# Nanobody variants against a RelE/ParE family toxin

The target is a type II toxin-antitoxin system RelE/ParE family toxin from Enterobacterales.

Target sequence: MASKVLWADKALSDRETIFESNDKVSGLSYAKSEDAKIKRAVSTIKRNNKVGRNDLDERGYVYVLPKRYKILYRLTEDHIFIERVFY

Starting nanobody: ELQLVESGGGLVQAGGSLTVSCAASGRTSSISAMGWSRQAPGKERELVAGIYTSGRTYYADSVKGRFTISRDNAKNTLYLQMNSLKPEDTAMYYCAALQEPDALIRTPSNYDYWGQGTQVTVSG

The predicted pose of the binder on its target:
């Protein structure tokens, strides 16, 4: 299994945007809790690299947290590359 | 414990340039990102620039193209080069640091450590 998680710049920007929106609407504690869900989902992907749907191409996956977030990620030989986080 | 000390603030004419510095001391090996925030009287604190230890940077739209953040790892010093200064840039500038490896850098409340600030005043 791939052992290292890398975040694309756009994926970090997606997380920032989600965090800022949650903080503004519901406060800092809520924003931190929601970002923790995203981080836990990435930990799940790290433990089981093929947990997401393989819908895009041979290496591209989408992990769906129901009614919340979708995490687009890509597998290489050594890395899990988090490409996007959609709300 | 990690400590941050800013310097280099002062009075400058509109259109001018100024560099502020932040010396980090103590537990500096645990820093994952650093940033500059500013606060003008009666306004909320705004993060203007951030830099990960990887060298990847972020700039607020209000300063993009005018300000440059950089870090000298050998000296544990963070810099903010401010060019084309405007009266609206007048504020107390604060250095901040994060220790969490995958932390988000755009929100000031995520930063664990803060300096005392250095005043930048831009006169028209």
């Amino acid at each position: 299994m791939a052992s290292k998680v890398l975040w694309a710049d756009k994926a970090l920007s997606d997380r920032e945007t989600i965090f800022e929106s949650n903080d503004k609407v519901s406060g800092l504690s809520y924003a931190k809790s929601e970002d923790a869900k995203i981080k836990r989902a990435v930990s799940t992907i790290k433990r089981n690299n093929k947990v997401g749907r393989n819908d895009l191409d041979e290496r591209g996956y989408v992990y769906v947290l129901p009614k919340r977030y979708k995490i687009l990620y890509r597998l290489t030989e050594d890395h899990i590359f988090i490409e996007r986080v959609f709300y | 414990e990690l400590q941050l000390v800013e310097s280099g603030g002062g009075l400058v004419q509109a259109g001018g340039s100024l560099t502020v510095s932040c010396a980090a001391s103590g537990r500096t090996s645990s820093i994952s990102a650093m940033g500059w925030s500013r606060q003008a009287p009666g306004k909320e604190r705004e993060l203007v620039a951030g830099i990960y230890t990887s060298g990847r940077t972020y700039y607020a739209d209000s300063v993009k193209g005018r300000f440059t953040i950089s870090r000298d790892n050998a000296k544990n010093t963070l810099y903010l080069q401010m060019n084309s200064l405007k009266p609206e840039d007048t504020a107390m500038y604060y250095c901040a640091a994060l220790q969490e490896p995958d932390a988000l850098i755009r929100t000031p409340s995520n930063y664990d450590y803060w300096g005392q600030g250095t005043q930048v005043t831009v006169s028209g």

All structures and binding effects described here are computed predictions, not measurements.

## Design 1: leucine 104 to arginine

Mutating leucine 104 to arginine in the binder's CDR3 loop makes predicted affinity much lower. Leu104 rests against the target's Arg15, Glu16 and Phe19, whereas the arginine variant cannot be placed reliably. A long, positive side chain is probably a poor neighbor for Arg15 and the nonpolar Phe19 ring. The starting design remains the running best.

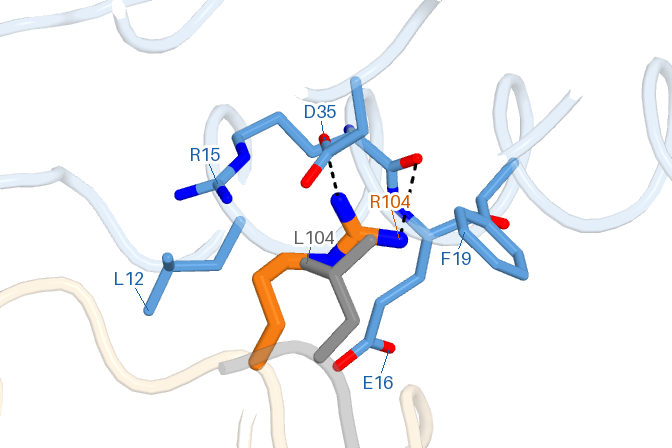
Leucine 104 (gray) to arginine (orange), with target residues in blue, including Arg15, Glu16 and Phe19. The close-ups each come from a single predicted structure, whose polar contacts are dashed; the description keeps to bonds found in a majority of the models.

## Design 2: serine 109 to leucine

Changing serine 109 to leucine, also in CDR3, is predicted to be damaging. Ser109 only grazes the target's Leu28, and with leucine the model finds no convincing complex. So faint a contact does not explain the loss. Serine stays.

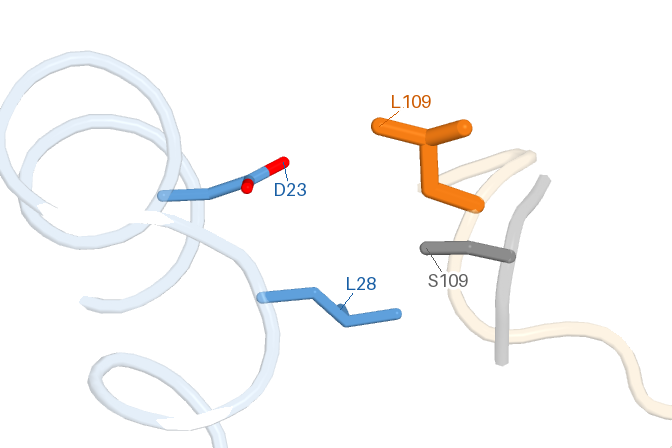
Serine 109 to leucine, with the target's Asp23 and Leu28.

## Design 3: threonine 107 to leucine

With threonine 107 to leucine in CDR3, predicted affinity increases. Both side chains lie against the target's Phe19, but leucine is larger and wholly nonpolar, which plausibly suits the aromatic ring better. Hydrogen bonds also appear in the binder's CDR2 loop, joining Tyr52, Ser54 and Arg56 to the target's Glu16, Asp9 and Ser13, respectively. Part of the benefit may therefore come from how the whole binder sits. This design becomes the running best.

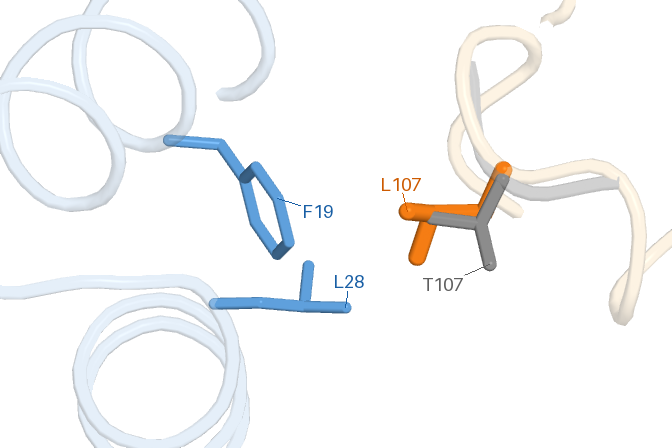
Threonine 107 to leucine beside the target's Phe19 and Leu28, with the old binder superimposed on the new pose.

## Design 4: arginine 106 to lysine

The CDR3 mutation arginine 106 to lysine leaves the nanobody far less likely to bind, by the model. In the running best, Arg106 lies along the target's Glu16, Phe19 and Glu20, forms salt bridges with both glutamates and hydrogen-bonds to the Glu16 backbone. Lysine yields no dependable pose despite keeping the charge. This suggests that the site needs arginine's flat guanidinium group, which can donate hydrogen bonds in several directions.

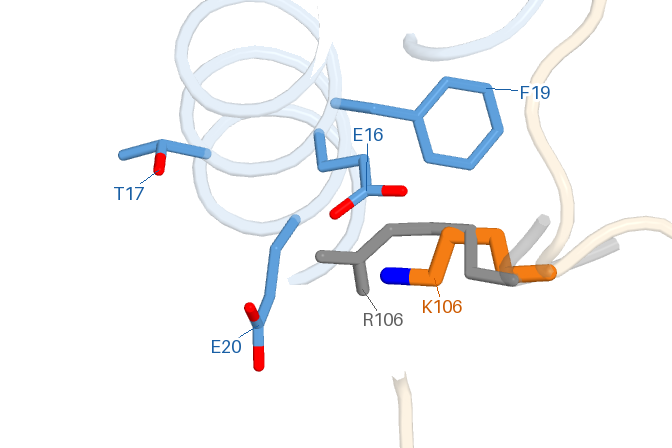
Arginine 106 to lysine, with the target's Glu16, Phe19 and Glu20.

## Design 5: arginine 106 to asparagine

Predicted affinity decreases on changing arginine 106 to asparagine. The short, neutral side chain hardly reaches the target's Glu16, Phe19 and Glu20, and arginine's salt bridges are gone. Other contacts rearrange: the binder's Arg56, Tyr58 and Leu107 pick up the target's Glu16, Glu20 and Lys32, respectively, while its Ser54 lets go of Asp9 and its Leu104 of Glu16. The gains apparently fail to cover the losses.

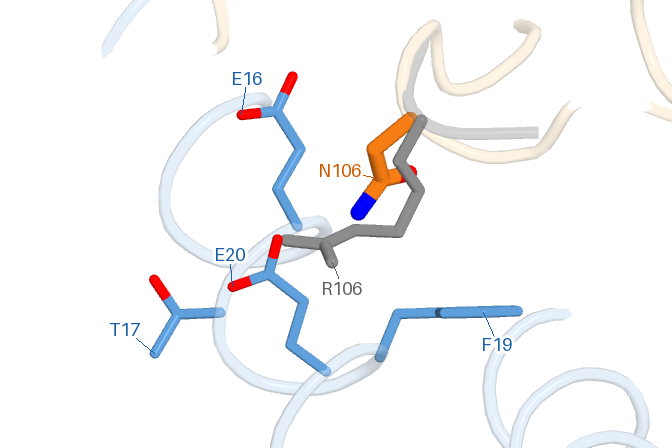
Arginine 106 to asparagine, with the target's Glu16, Phe19 and Glu20.

## Design 6: isoleucine 105 to phenylalanine

Mutating isoleucine 105 to phenylalanine in CDR3 gives lower predicted affinity. Ile105 hydrogen-bonds to the target's Glu16 through its own backbone, and the variant's placement is uncertain. Phenylalanine could in principle make the same bond, so the contacts offer no direct explanation, though the ring may disturb the loop's shape.

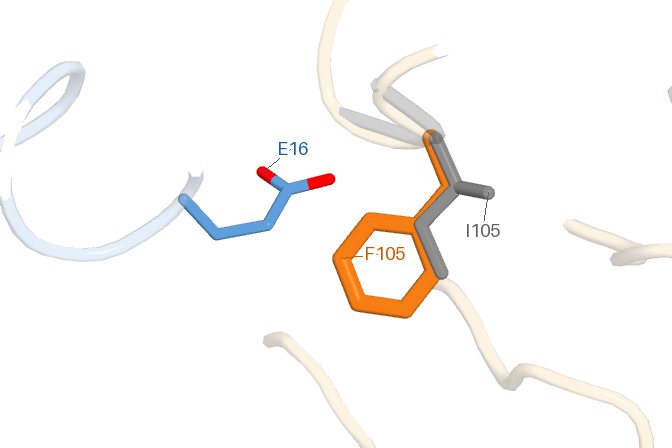
Isoleucine 105 to phenylalanine, with the target's Glu16.

## Design 7: leucine 104 to arginine, alongside Leu107

Leucine 104 to arginine, now in the binder carrying Leu107, is predicted to be severely damaging. Here Leu104 touches the target's Asp35 as well as Arg15, Glu16 and Phe19. Although the acidic residues might look like partners for arginine, the variant again has no credible binding arrangement.

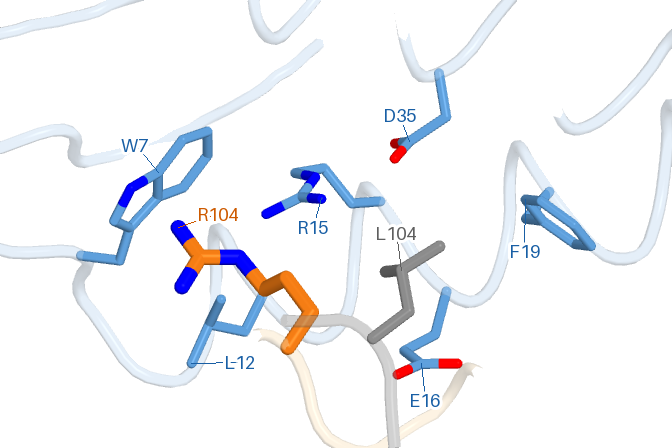
Leucine 104 to arginine, overlaid on the earlier design's pose, with the target's Arg15, Glu16, Phe19 and Asp35.

## Design 8: arginine 106 to histidine

By the model, changing arginine 106 to histidine makes binding less likely. Histidine keeps contact with the target's Phe19 but not with Glu16 or Glu20, presumably because it is shorter and mostly uncharged. The CDR2 hydrogen bonds that arrived with Leu107 also disappear, although the binder's Arg56 gains contact with the target's Leu12 and a salt bridge to Glu16. Arg106 is retained.

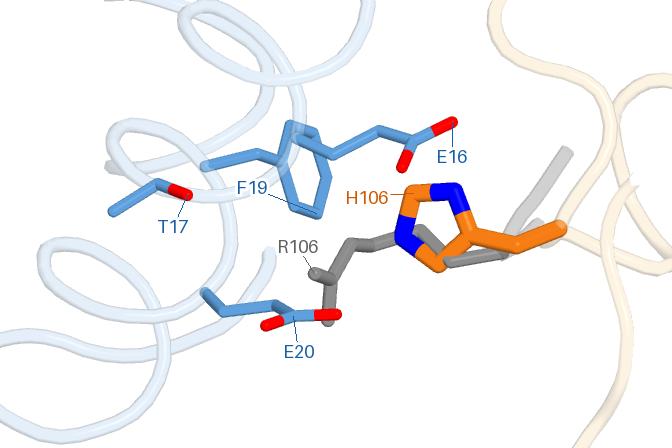
Arginine 106 to histidine, with the target's Glu16, Phe19 and Glu20.

## Design 9: leucine 104 to histidine

Predicted affinity decreases sharply with leucine 104 to histidine. Leucine's fit among the target's Arg15, Glu16, Phe19 and Asp35 gives way to an unreliable complex. Even charged side chains have hydrocarbon stems, and a polar ring probably matches those stems and Phe19 less well than leucine does.

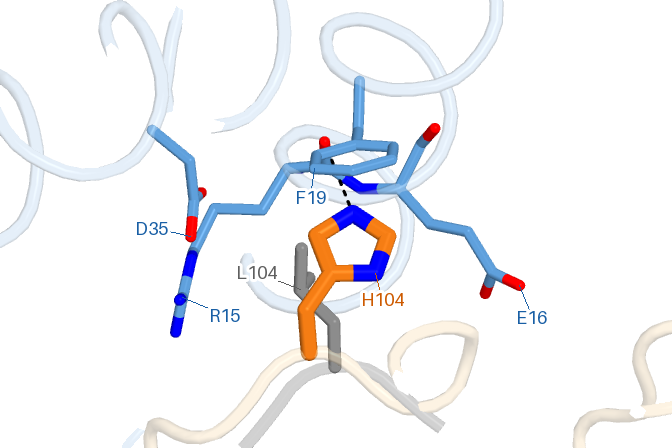
Leucine 104 to histidine, with the target's Arg15, Glu16, Phe19 and Asp35.

## Design 10: leucine 107 to phenylalanine

Changing leucine 107 to phenylalanine leaves predicted affinity far lower than in the running best. Leu107 leans on the target's Phe19, but the model cannot settle on a pose for the aromatic variant. Aromatic rings often pair well, so the likely obstacle is the size or rigid shape of phenylalanine in this space. Leu107 stays.

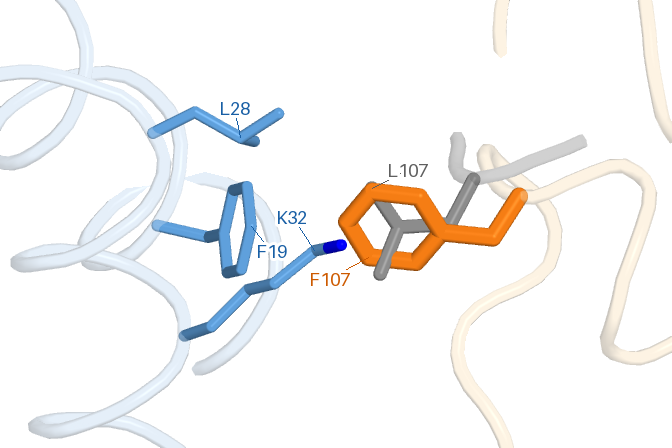
Leucine 107 to phenylalanine, with the target's Phe19, Leu28 and Lys32.

## Design 11: leucine 104 to tyrosine

The mutation leucine 104 to tyrosine is predicted to be highly damaging. No trustworthy arrangement replaces leucine's contacts with the target's Arg15, Glu16, Phe19 and Asp35. Tyrosine adds both a bulky ring and a hydroxyl, and either could be hard to accommodate.

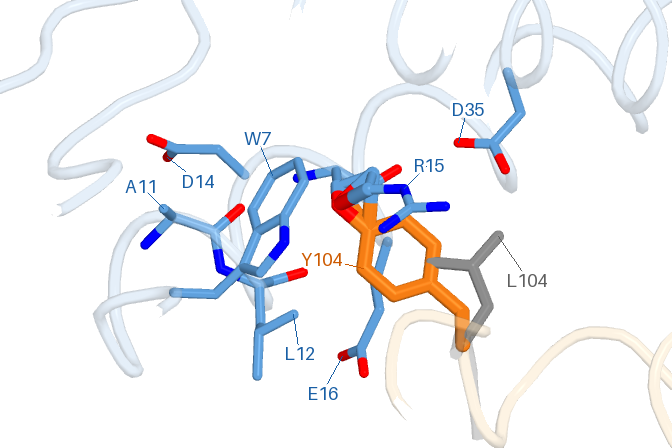
Leucine 104 to tyrosine, with target residues including Trp7, Arg15, Glu16 and Asp35.

## Design 12: leucine 104 to phenylalanine

With leucine 104 to phenylalanine, the model rates binding much less likely. Phenylalanine is nonpolar, like the leucine nestled against the target's Arg15, Glu16, Phe19 and Asp35, yet this variant cannot be docked with confidence either. Hydrophobicity alone seems insufficient, and leucine's size and branched shape probably matter too.

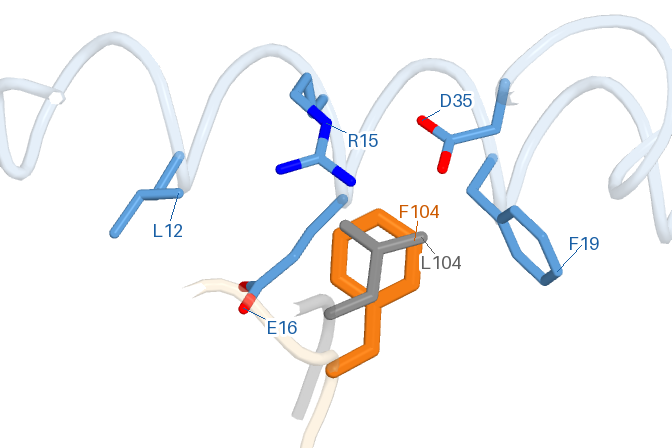
Leucine 104 to phenylalanine, with the target's Arg15, Glu16, Phe19 and Asp35.

## Design 13: aspartate 102 to glutamine

Predicted affinity is lower after mutating aspartate 102 to glutamine in CDR3. Both residues touch the target's Trp7 and use their backbone to hydrogen-bond to Arg15. Glutamine adds a hydrogen bond to Trp7, while the binder's Arg56 loses its bond to the target's Ser13. That loss, or the removal of negative charge near Arg15, may outweigh the new bond. Asp102 is kept.

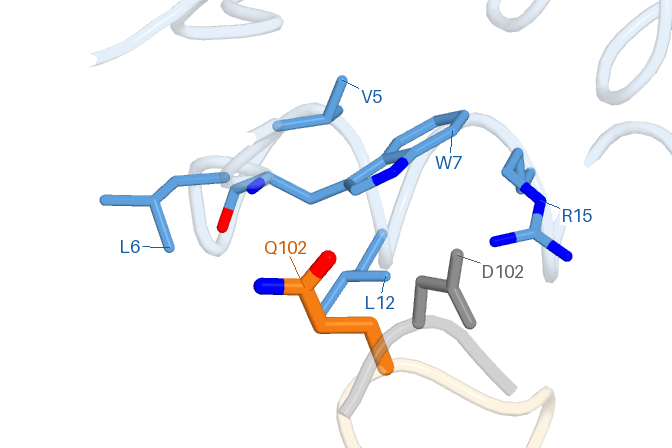
Aspartate 102 to glutamine, with the target's Trp7, Leu12 and Arg15.

## Design 14: arginine 56 to lysine

In CDR2, arginine 56 to lysine is predicted to be tolerated, with little change either way. Arg56 contacts the target's Asp9 and Ser13 and hydrogen-bonds to the latter, whereas lysine merely brushes them. Those arginine contacts appear to bring little net benefit. The running best is unchanged.

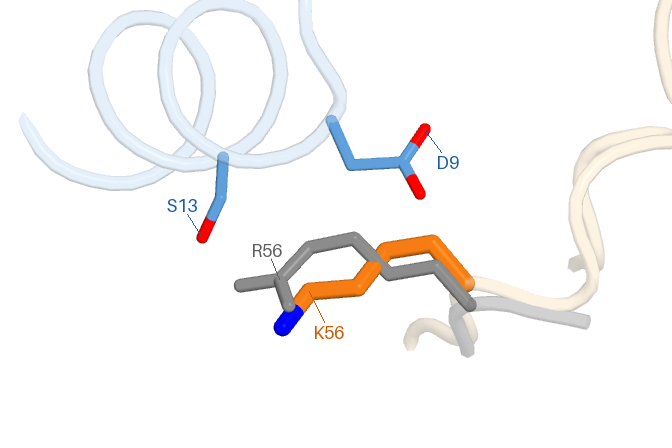
Arginine 56 to lysine, with the target's Asp9 and Ser13.

## Design 15: serine 54 to glycine

Mutating serine 54 to glycine in CDR2 leaves predicted affinity about the same. Removing the hydroxyl removes the hydrogen bond to the target's Asp9, and the binder's Arg56 also loses its bond to the target's Ser13. Such bonds may be worth little when water can replace them. The mutation is not carried forward.

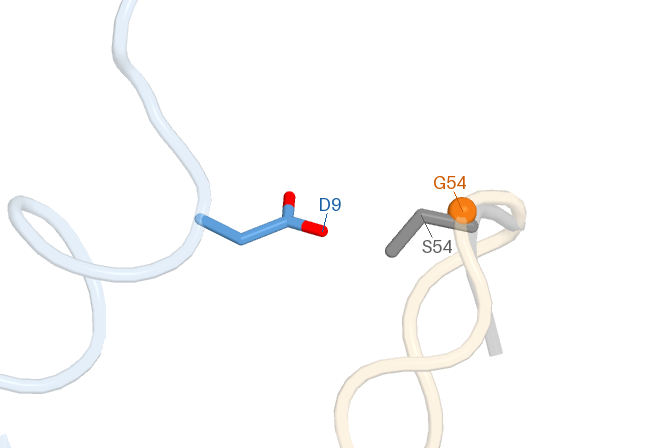
Serine 54 to glycine, with the target's Asp9.

## Design 16: arginine 56 to asparagine

Changing arginine 56 to asparagine is predicted to be advantageous. In place of arginine's contacts with the target's Asp9 and Ser13, asparagine hydrogen-bonds to the Asp9 backbone. A short amide gives up less freedom on binding than arginine or lysine, which may help explain the gain. Although the binder's Leu104 loses touch with the target's Asp35, this design becomes the running best, carrying Asn56 and Leu107.

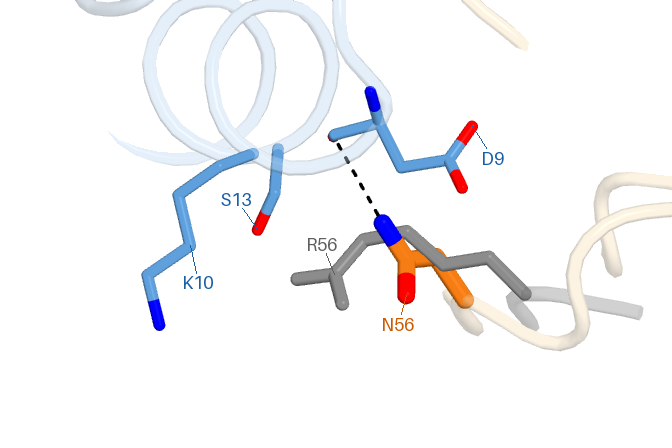
Arginine 56 to asparagine, with the target's Asp9, Lys10 and Ser13.

## Design 17: tyrosine 52 to arginine

With tyrosine 52 to arginine in CDR2, predicted affinity is higher. Tyr52 sits against the target's Leu12 and hydrogen-bonds to Glu16. Arginine preserves the Leu12 contact and makes a salt bridge with Glu16, probably a better match for this acidic stretch of helix. The binder's Asn56 also gains a hydrogen bond to the target's Ser13. Arg52 joins the running best.

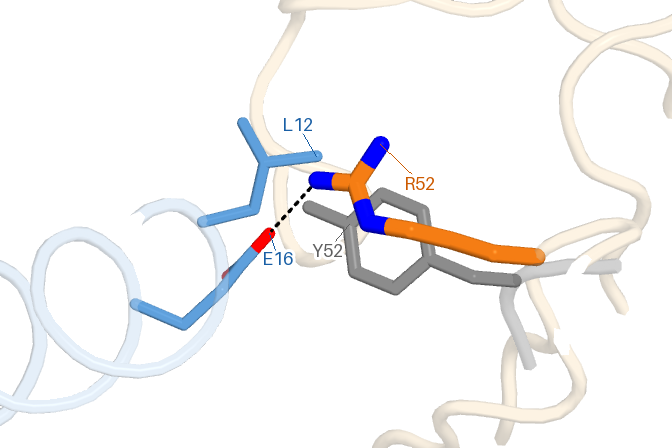
Tyrosine 52 to arginine, with the target's Leu12 and Glu16.

## Design 18: serine 54 to glycine, alongside Arg52 and Asn56

Serine 54 to glycine in this altered CDR2 leaves predicted affinity essentially unchanged. The hydrogen bond to the target's Asp9 is lost again, as is the one from the binder's Asn56 to the target's Ser13. In the binder's framework, Asp61 loses its salt bridge to the target's Lys24, and Lys64 comes close to that like charge. These changes look unfavorable and do not explain the neutral result. Ser54 stays.

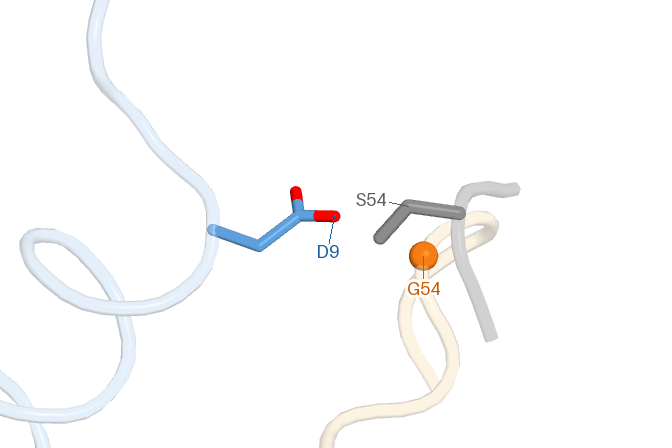
Serine 54 to glycine, shown beside the target's Asp9.

## The best design overall

Design 17 ranks highest, combining tyrosine 52 to arginine, arginine 56 to asparagine and threonine 107 to leucine. Its predicted affinity is much higher than the starting nanobody's, and its interface is modelled with moderate confidence.

Final sequence: ELQLVESGGGLVQAGGSLTVSCAASGRTSSISAMGWSRQAPGKERELVAGIRTSGNTYYADSVKGRFTISRDNAKNTLYLQMNSLKPEDTAMYYCAALQEPDALIRLPSNYDYWGQGTQVTVSG

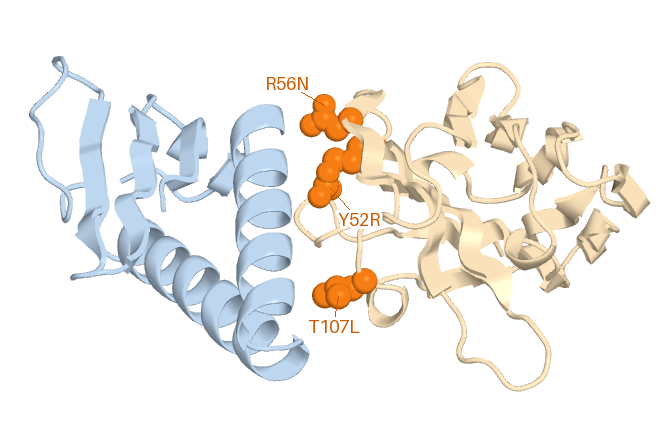
The whole final complex, with the target pale blue, the binder pale orange and side chains that differ from the start as orange spheres.

## What this target wants from a binder

The predictions favor a binder that covers the target's helical surface from Asp9 to Glu20, bringing aliphatic side chains to Phe19 and arginines to the glutamates. In CDR3, that means leucine at 104 and 107 and arginine at 106, which bridges the target's Glu16 and Glu20. The binder's Asp102 and Ile105 supply backbone hydrogen bonds, and each is preferred to the one replacement tried.

CDR2 is more forgiving. The model favors arginine at 52, reaching the target's Leu12 and Glu16, and asparagine at 56, bonding to the target's Asp9 backbone and Ser13. Serine and glycine serve about equally at 54.

The predictions argue against rings or arginine at binder position 104, phenylalanine at 105 or 107, leucine at 109, and lysine, asparagine or histidine at 106. Around the target's Phe19, matching charge or hydrophobicity appears to be insufficient unless the side chain also has a suitable shape.